# Fitting a helical minibinder to the strands of a UspA domain

An exposed patch of β-sheet poses a mixed chemical problem. Its nonpolar side chains offer surface to bury, but they lie among charged and polar groups that are costly to take out of water without a partner. The target here, a UspA domain-containing protein from unclassified Elusimicrobiota, presented such a patch to a 66-residue helical minibinder.

Target sequence: MTVRCELNINGGTRRILLVAKEEETVEHVALRLAAAALFFDREPALEVGPTHPAVVDIGFYPDLLVTDEAGGVSIWIECGTVATNKLTKVARRLRAARLVVLKESPEDGRRFREVIKKEIPKGDKIEVWAWPKDEFAKWTGALRESSHIFGEASGRSLNLVLNEVPFDVHLIPC

Starting binder: MSIKELFDSLTSEQLQELREYLKSGDFESLRRLLEEHGAEEPMILHFSFFPGKMAAQVRRAMEARQ

Predicted complex (target, then binder):
């Protein structure tokens, strides 16, 4: 599966290509697109691998990455399922960075927060953002191989049109 | 094209008309005005789906001209 998307967000224009990795679900690709929109102004790297200079010494890499002016990690973004041992190690090594996990539903978000509370020391710093009920299915259902996004994004909020489908969504902090 | 570029292409009178179309739900006039000024379908849909938010943005653009 391949998604070519033109994003016109907050007055800026960017064209991105999301190629599904082996066994990657449509839902995971849709979360990556949502993250690209949410963090549009921060110009995240979308094709992060183990050799990326900001993460090569960490031993893990995120779904999307925002670097600071010095080339270090500013925001580490995970889409959907992520191992708690990974987040534990990343949180310890990246004390100043934001760690954000996107979840498809409020139930998934709340469940993951409970896991963090049980398993990750000082896990309060980890941000968990959940799509409101039914909105993520609508997002995924609007996705096309050739897609357009027009509108605005700020913080946890999207006010935009994906293709011909409107979204006025505020992701829920869990 | 950005929303700012669209607004910059409009006279103050046209901004007032745009605001009135948004507030009244006159989407045929809205589309016509936007198309005449170079807006493409994604932008026109955004205005049509979010008229209250867009009317507020038009008001702020009108105030900035003062």
């Amino acid at each position: 599966m391949t998604v070519r998307c033109e994003l016109n967000i907050n007055g800026g224009t960017r064209r991105i290509l999301l190629v599904a990795k082996e066994e990657e679900t449509v839902e995971h690709v849709a979360l990556r697109l949502a993250a690209a929109a949410l963090f549009f102004d921060r110009e995240p790297a979308l094709e992060v691998g183990p050799t990326h200079p900001a993460v090569v010494d960490i031993g893990f890499y995120p779904d999307l990455l925002v670097t600071d002016e010095a080339g270090g990690v500013s925001i580490w973004i995970e889409c959907g399922t992520v191992a708690t041992n990974k987040l534990t190690k990343v949180a310890r090594r990246l004390r100043a960075a934001r760690l954000v996990v996107l979840k498809e539903s409020p139930e998934d978000g709340r469940r993951f927060r409970e896991v963090i509370k049980k398993e990750i020391p000082k896990g309060d710093k980890i941000e968990v953002w959940a799509w409101p009920k039914d909105e993520f299915a609508k997002w995924t259902g609007a996705l096309r191989e050739s897609s357009h996004i027009f509108g605005e994004a700020s913080g946890r909020s999207l006010n935009l049109v994906l293709n011909e489908v409107p979204f006025d969504v505020h992701l829920i902090p869990c | 094209m950005s929303i700012k570029e669209l607004f910059d292409s409009l006279t103050s009178e046209q901004l007032q008309e745009l605001r009135e179309y948004l507030k009244s739900g006159d989407f045929e006039s809205l589309r016509r005005l936007l198309e005449e000024h170079g807006a493409e379908e994604p932008m026109i849909l955004h205005f049509s789906f979010f008229p209250g938010k867009m009317a507020a943005q038009v008001r702020r653009a009108m105030e900035a001209r003062q």

All effects described here were calculated at the interfaces of predicted structures, with nothing measured. Each mutant was made from, and compared with, the current lead, which at first was the starting binder.

## Helix 4, the following loop and their neighbours

The first mutant combined S2T and F49N. Binder S2, in the N-terminal loop, had grazed target G11, while F49 on helix 4 had rested against target P166. The result was expected to be a far weaker binder, and it could not be placed reliably on the target. Losing an aromatic ring against proline was a plausible cause, though S2T may have contributed.

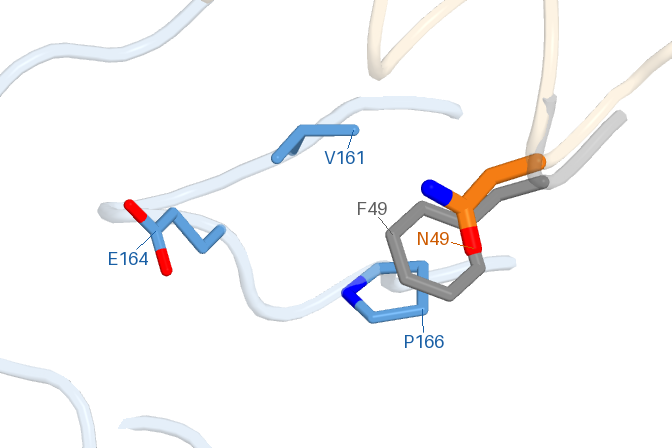
The F49N edit near target V161, E164 and P166, with the old side chain gray, the new one orange and target residues blue. Here and below, any dashes link polar atoms that lie close in one sampled model; the description keeps to bonds found in a majority of the models.

P42I, L45F and F50L came together. On helix 4, P42 had touched target F150 and L45 target E164, while loop residue F50 had covered target N159, L160, P166 and F167. Predicted binding was much weaker, with no dependable pose. All the replacements were nonpolar, suggesting that hydrophobicity alone was insufficient.

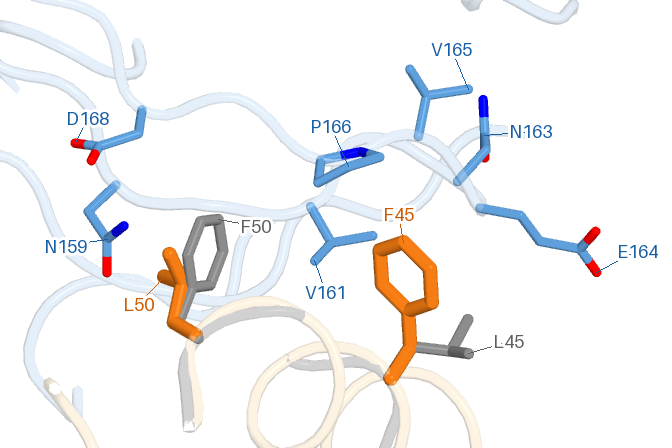
F50L and L45F, laid onto the earlier design's pose, near target N159, V161, E164 and P166.

Next, I3L altered a helix 1 contact with target F150, and K53N replaced the helix 5 lysine that formed a salt bridge with target D168. A weaker binder was expected, and its placement was uncertain. Short, neutral asparagine cannot form that salt bridge, but its effect could not be separated from that of I3L.

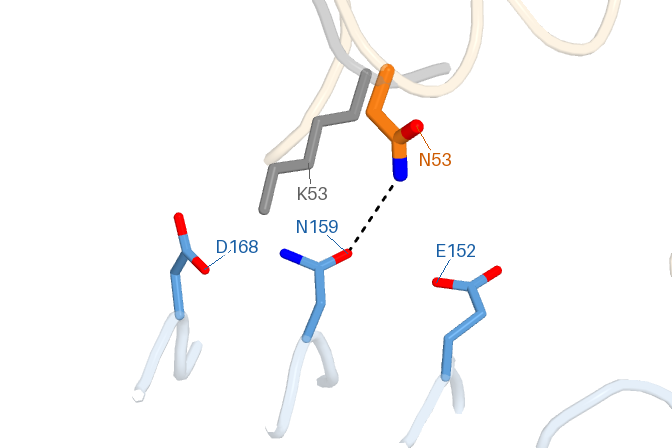
K53N beside target E152, N159 and D168.

F50M alone exchanged the ring lying over target N159, L160, P166 and F167 for a flexible thioether chain. This mutant was expected to bind far more weakly. No clear pose emerged, but the single edit suggested that this spot depended on the broad, rigid face of phenylalanine.

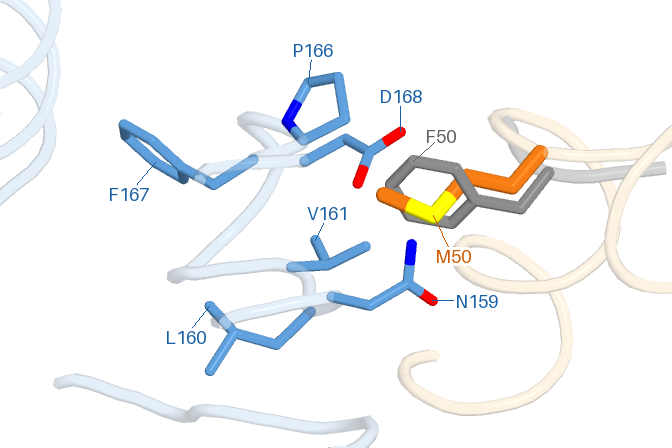
F50M among target N159, L160, P166 and F167.

F49L put leucine in place of the binder ring on target P166. The prediction was for a much weaker binder, without a settled position on the target. Leucine probably could not reproduce the way a flat aromatic ring stacks against proline, a reading that also fitted F49N.

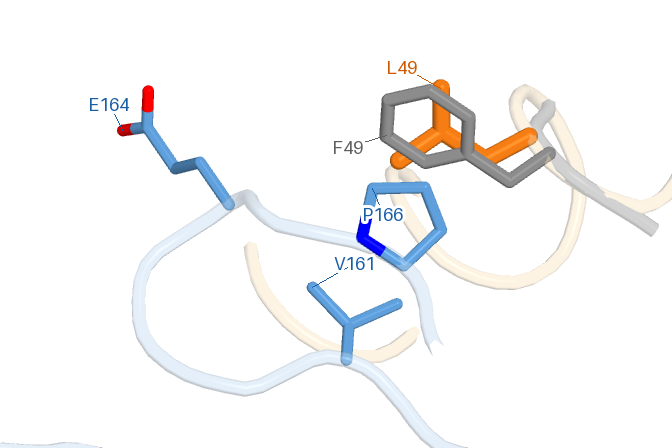
F49L near target V161, E164 and P166.

F50G, K53S and Q57K changed the ring beside target L160 and P166, the salt bridge to target D168 and a hydrogen bond to target E152, respectively. Binding was expected to be far weaker, and the new contacts could not be assigned. Glycine's missing side chain and looser backbone may have mattered, as may either helix 5 edit.

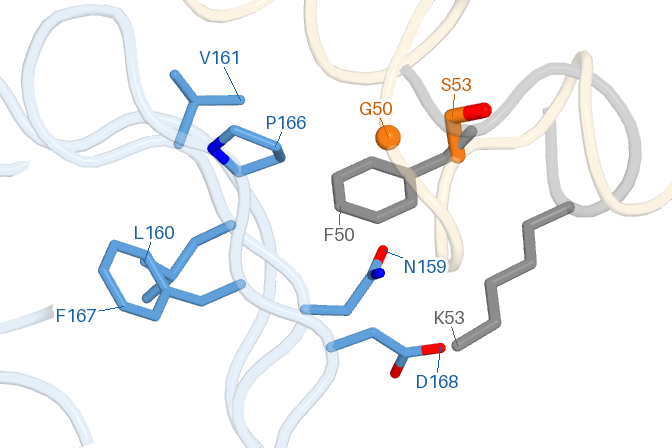
F50G and K53S, laid onto the earlier design's pose, near target N159, L160, P166 and D168.

L45F, now on its own, enlarged the helix 4 residue that leaned on target E164. It gave what was expected to be a weaker binder, with no reliable pose. A rigid ring may have been harder to accommodate than leucine beside this acidic loop residue.

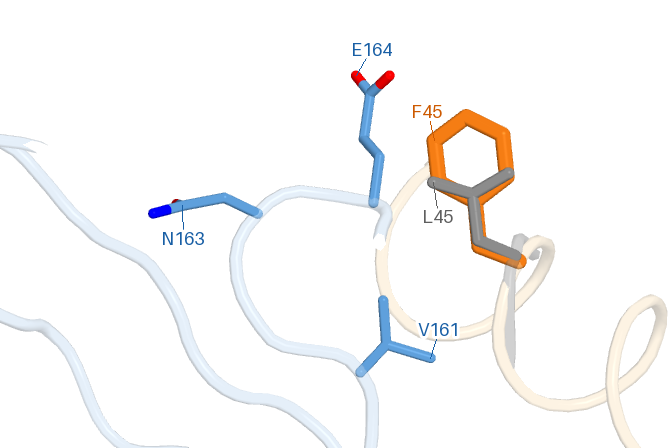
L45F near target V161, N163 and E164.

F49I and Q57L replaced the ring against target P166 and the amide bonded to target E152. Much weaker binding was predicted, and the arrangement of the complex was unresolved. Isoleucine has no aromatic face and leucine's side chain cannot form hydrogen bonds, so either loss could have been responsible.

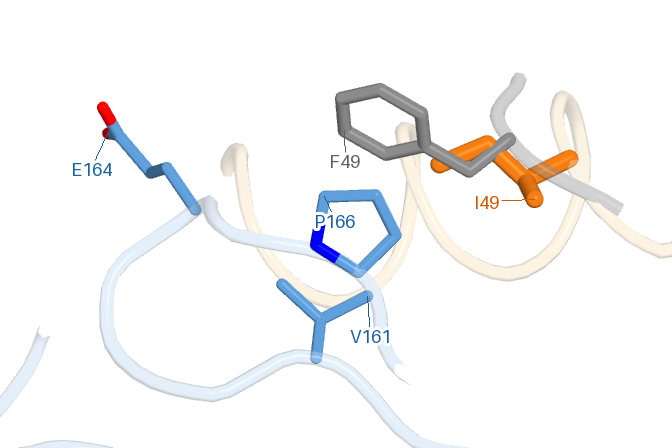
F49I beside target V161, E164 and P166.

H46S shortened a central helix 4 residue that had contacted target F150, G151, L160 and V161 and hydrogen-bonded to the backbone and side chain of target N159. The mutant was expected to be a far weaker binder. It had no trustworthy pose, probably because serine was too small to span these strand residues. The starting binder remained the current lead.

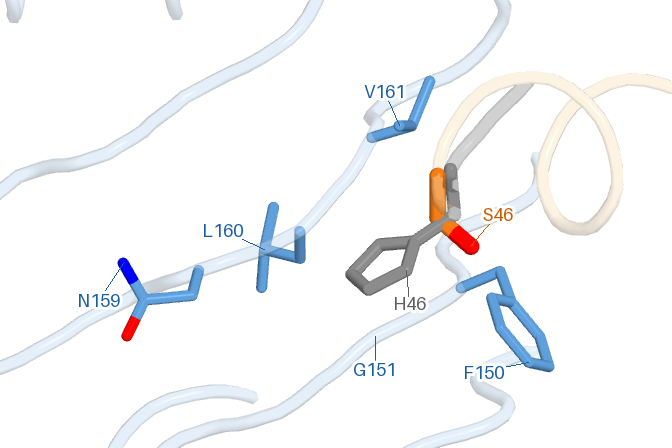
H46S among target F150, G151, N159, L160 and V161.

## Helix 5 and the acidic edge

M54R changed a helix 5 methionine that had no lasting contact with the target. This mutant was expected to be a stronger binder and became the current lead. R54 formed a salt bridge with target E152, and binder F50 gained contact with target D168 while losing F167. Binder H46 also lost target G151, and binder Q57 its hydrogen bond to E152. Placing a long, positive side chain within reach of the carboxylate apparently outweighed those losses.

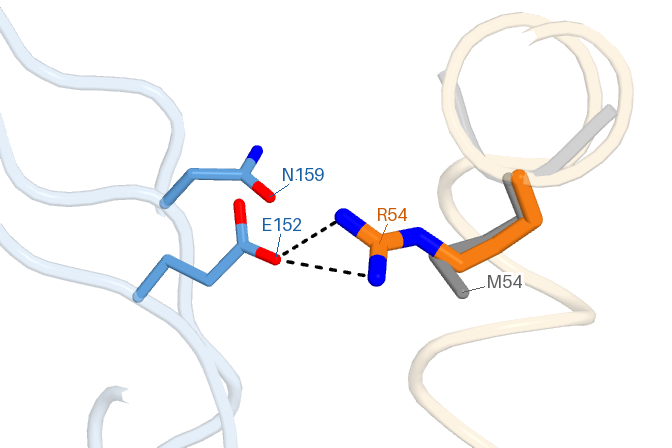
M54R beside target E152 and N159.

## Around target F150

With R54 carried forward, I3L was tried alone at the helix 1 contact with target F150. Expected binding was weaker than for the current lead. L3 still reached F150, but binder P42 no longer did, so moving the side chain's branch point may have disturbed their shared packing.

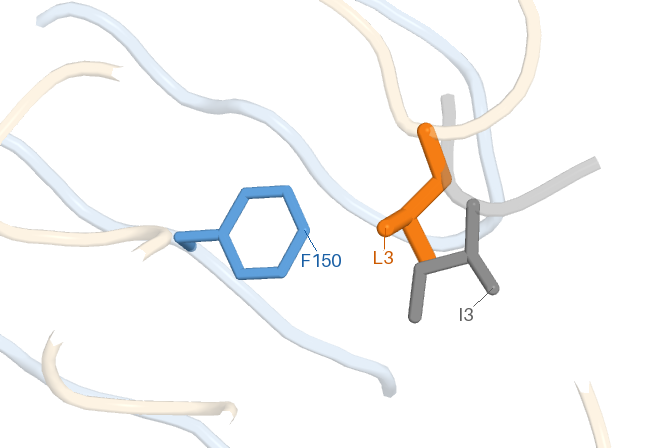
I3L next to target F150.

M43L altered another neighbour of target F150, this time on helix 4. A weaker binder was predicted. Leucine kept the contact, so the contacts alone did not explain the result.

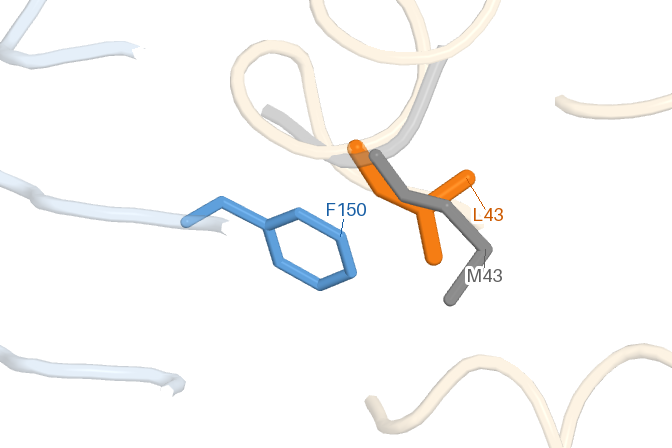
M43L next to target F150.

F7Y, H46F and K53Q were introduced together. F7 on helix 1 had made no consistent target contact, and H46 had touched target F150, L160 and V161 while hydrogen-bonding to N159. In the current lead, binder K53 had paired with target E152 and also bonded to N159. The combination was expected to be a stronger binder, and all three edits were kept.

Y7 still lacked a regular partner, but F46 spread across target F150, G151, E152, N159, L160 and V161, and Q53 hydrogen-bonded to target N159 and D168. Binder F50 recovered contact with target L160 and F167, as did binder Q57 with target E152. Phenylalanine may have covered the strands better while glutamine satisfied the nearby polar groups, although no edit could be credited individually.

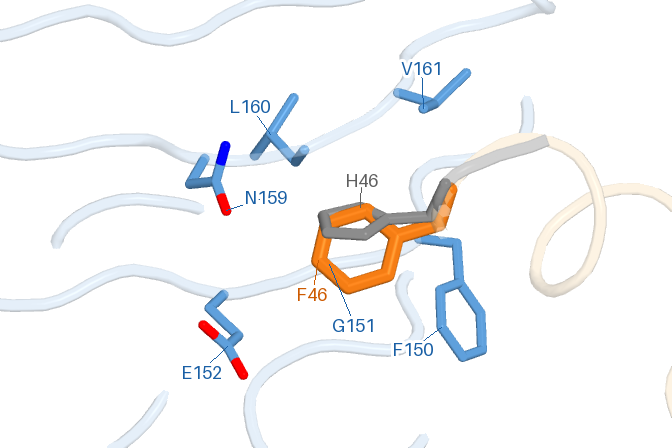
H46F among target F150, G151, E152, N159, L160 and V161.

## Around target P166

F49K and R54Y replaced the ring on target P166 and the arginine paired with target E152. The mutant was expected to bind far more weakly and could not be positioned with confidence. It gave up both aromatic packing and a complementary charge, and either could have accounted for the decline.

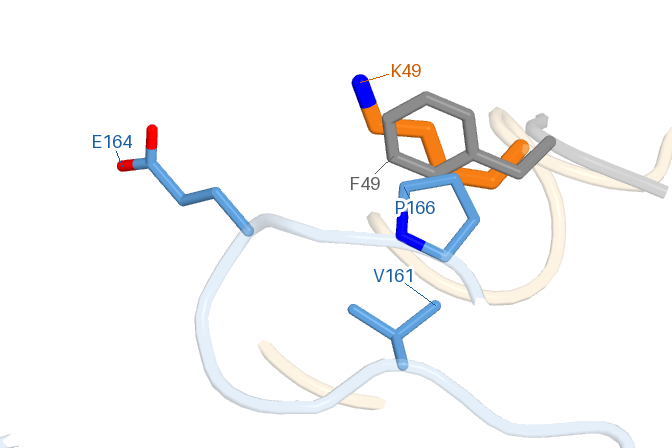
F49K near target V161, E164 and P166.

F50H put a smaller, more polar ring at the loop position covering target N159, L160, P166 and F167. A much weaker binder was expected. Yet H50 still lay against N159, L160 and P166 and formed hydrogen bonds to N159 and the F167 backbone, while binder R54 added one to N159. Those bonds probably failed to repay the cost of stripping water from histidine and losing the larger nonpolar face.

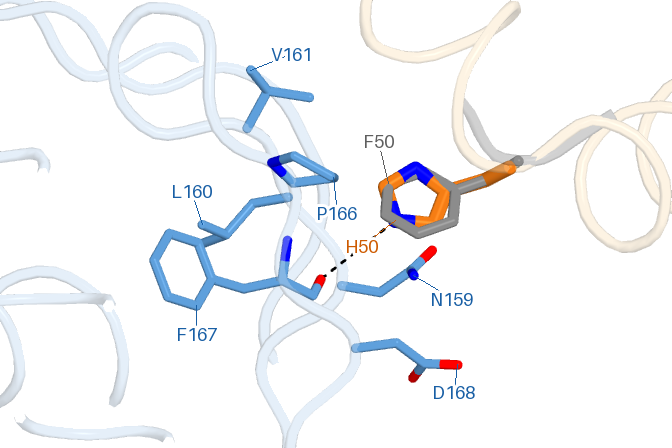
F50H among target N159, L160, P166 and F167.

## The N-terminal loop and the central strands

S2N and G25K edited two binder loops. S2 had only brushed target G11, and G25 had had no stable target contact. Predicted binding was stronger, making this the current lead. N2 settled against G11 and hydrogen-bonded to its backbone, whereas K25 found no steady partner. Asparagine's longer reach offered a likely explanation, but an indirect contribution from K25 remained possible.

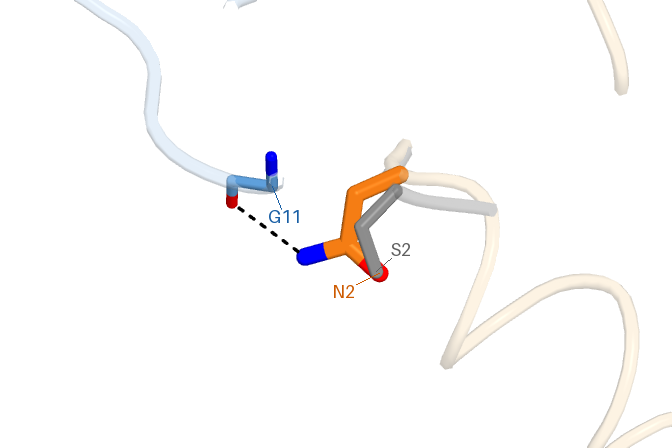
S2N beside target G11.

F46S and Q57Y changed the ring spanning target F150 to E152 and N159 to V161, along with the glutamine bonded to E152. This mutant was expected to be a far weaker binder, and its pose was uncertain. As with H46S, serine probably left the central strands uncovered, though tyrosine may have added to the loss.

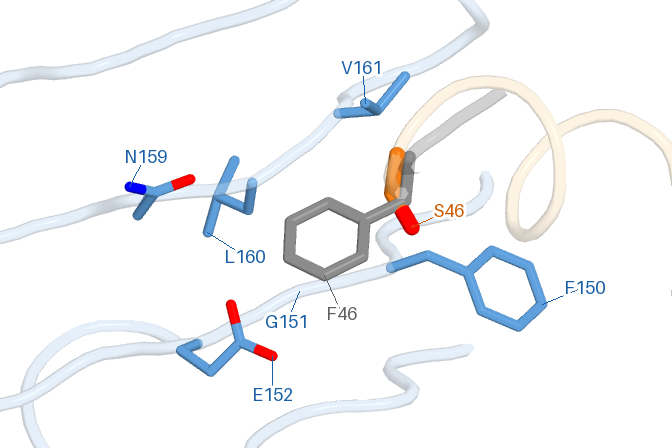
F46S among target F150, G151, E152, N159, L160 and V161.

## The whole interface

The best design carried S2N, F7Y, G25K, H46F, K53Q and M54R. It had a confidently predicted interface and was expected to be a far stronger binder than the starting design.

Final binder: MNIKELYDSLTSEQLQELREYLKSKDFESLRRLLEEHGAEEPMILFFSFFPGQRAAQVRRAMEARQ

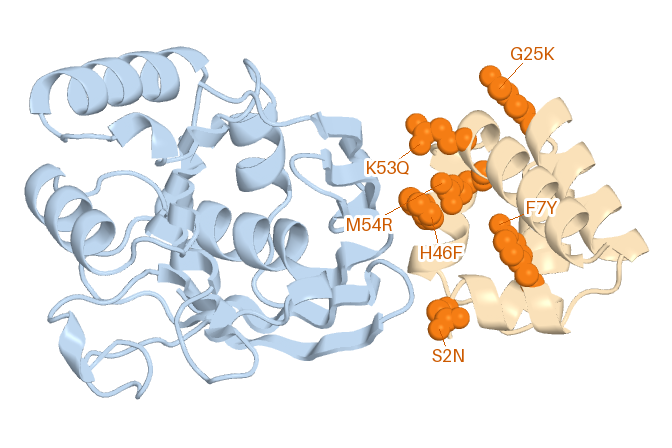
The final complex, with the target pale blue, the binder pale orange and side chains that differ from the start shown as orange spheres.

The predictions favored an aromatic core, with binder F46 across the strands around target F150 and V161, F49 against target E164 and P166, and F50 over target N159, L160, P166 and F167. Beside it, they favored keeping binder I3, P42 and M43 around target F150, and binder L45 against target E164.

At the polar edge, the clearest preference was for arginine at binder position 54, opposite target E152. Amides completed the rim, with binder Q53 bonding to target N159 and D168, binder Q57 to target E152, and binder N2 to the target G11 backbone, although none was tested alone.

The predictions disfavored serine at binder position 46, nonaromatic replacements at 49 and 50, a polar ring at 50 and a bulkier residue at 45. Even conservative changes to leucine at 3 and 43 were unfavorable. Overall, they favored closely fitted nonpolar side chains in the middle of this site, with charge pairing and hydrogen bonds around its border.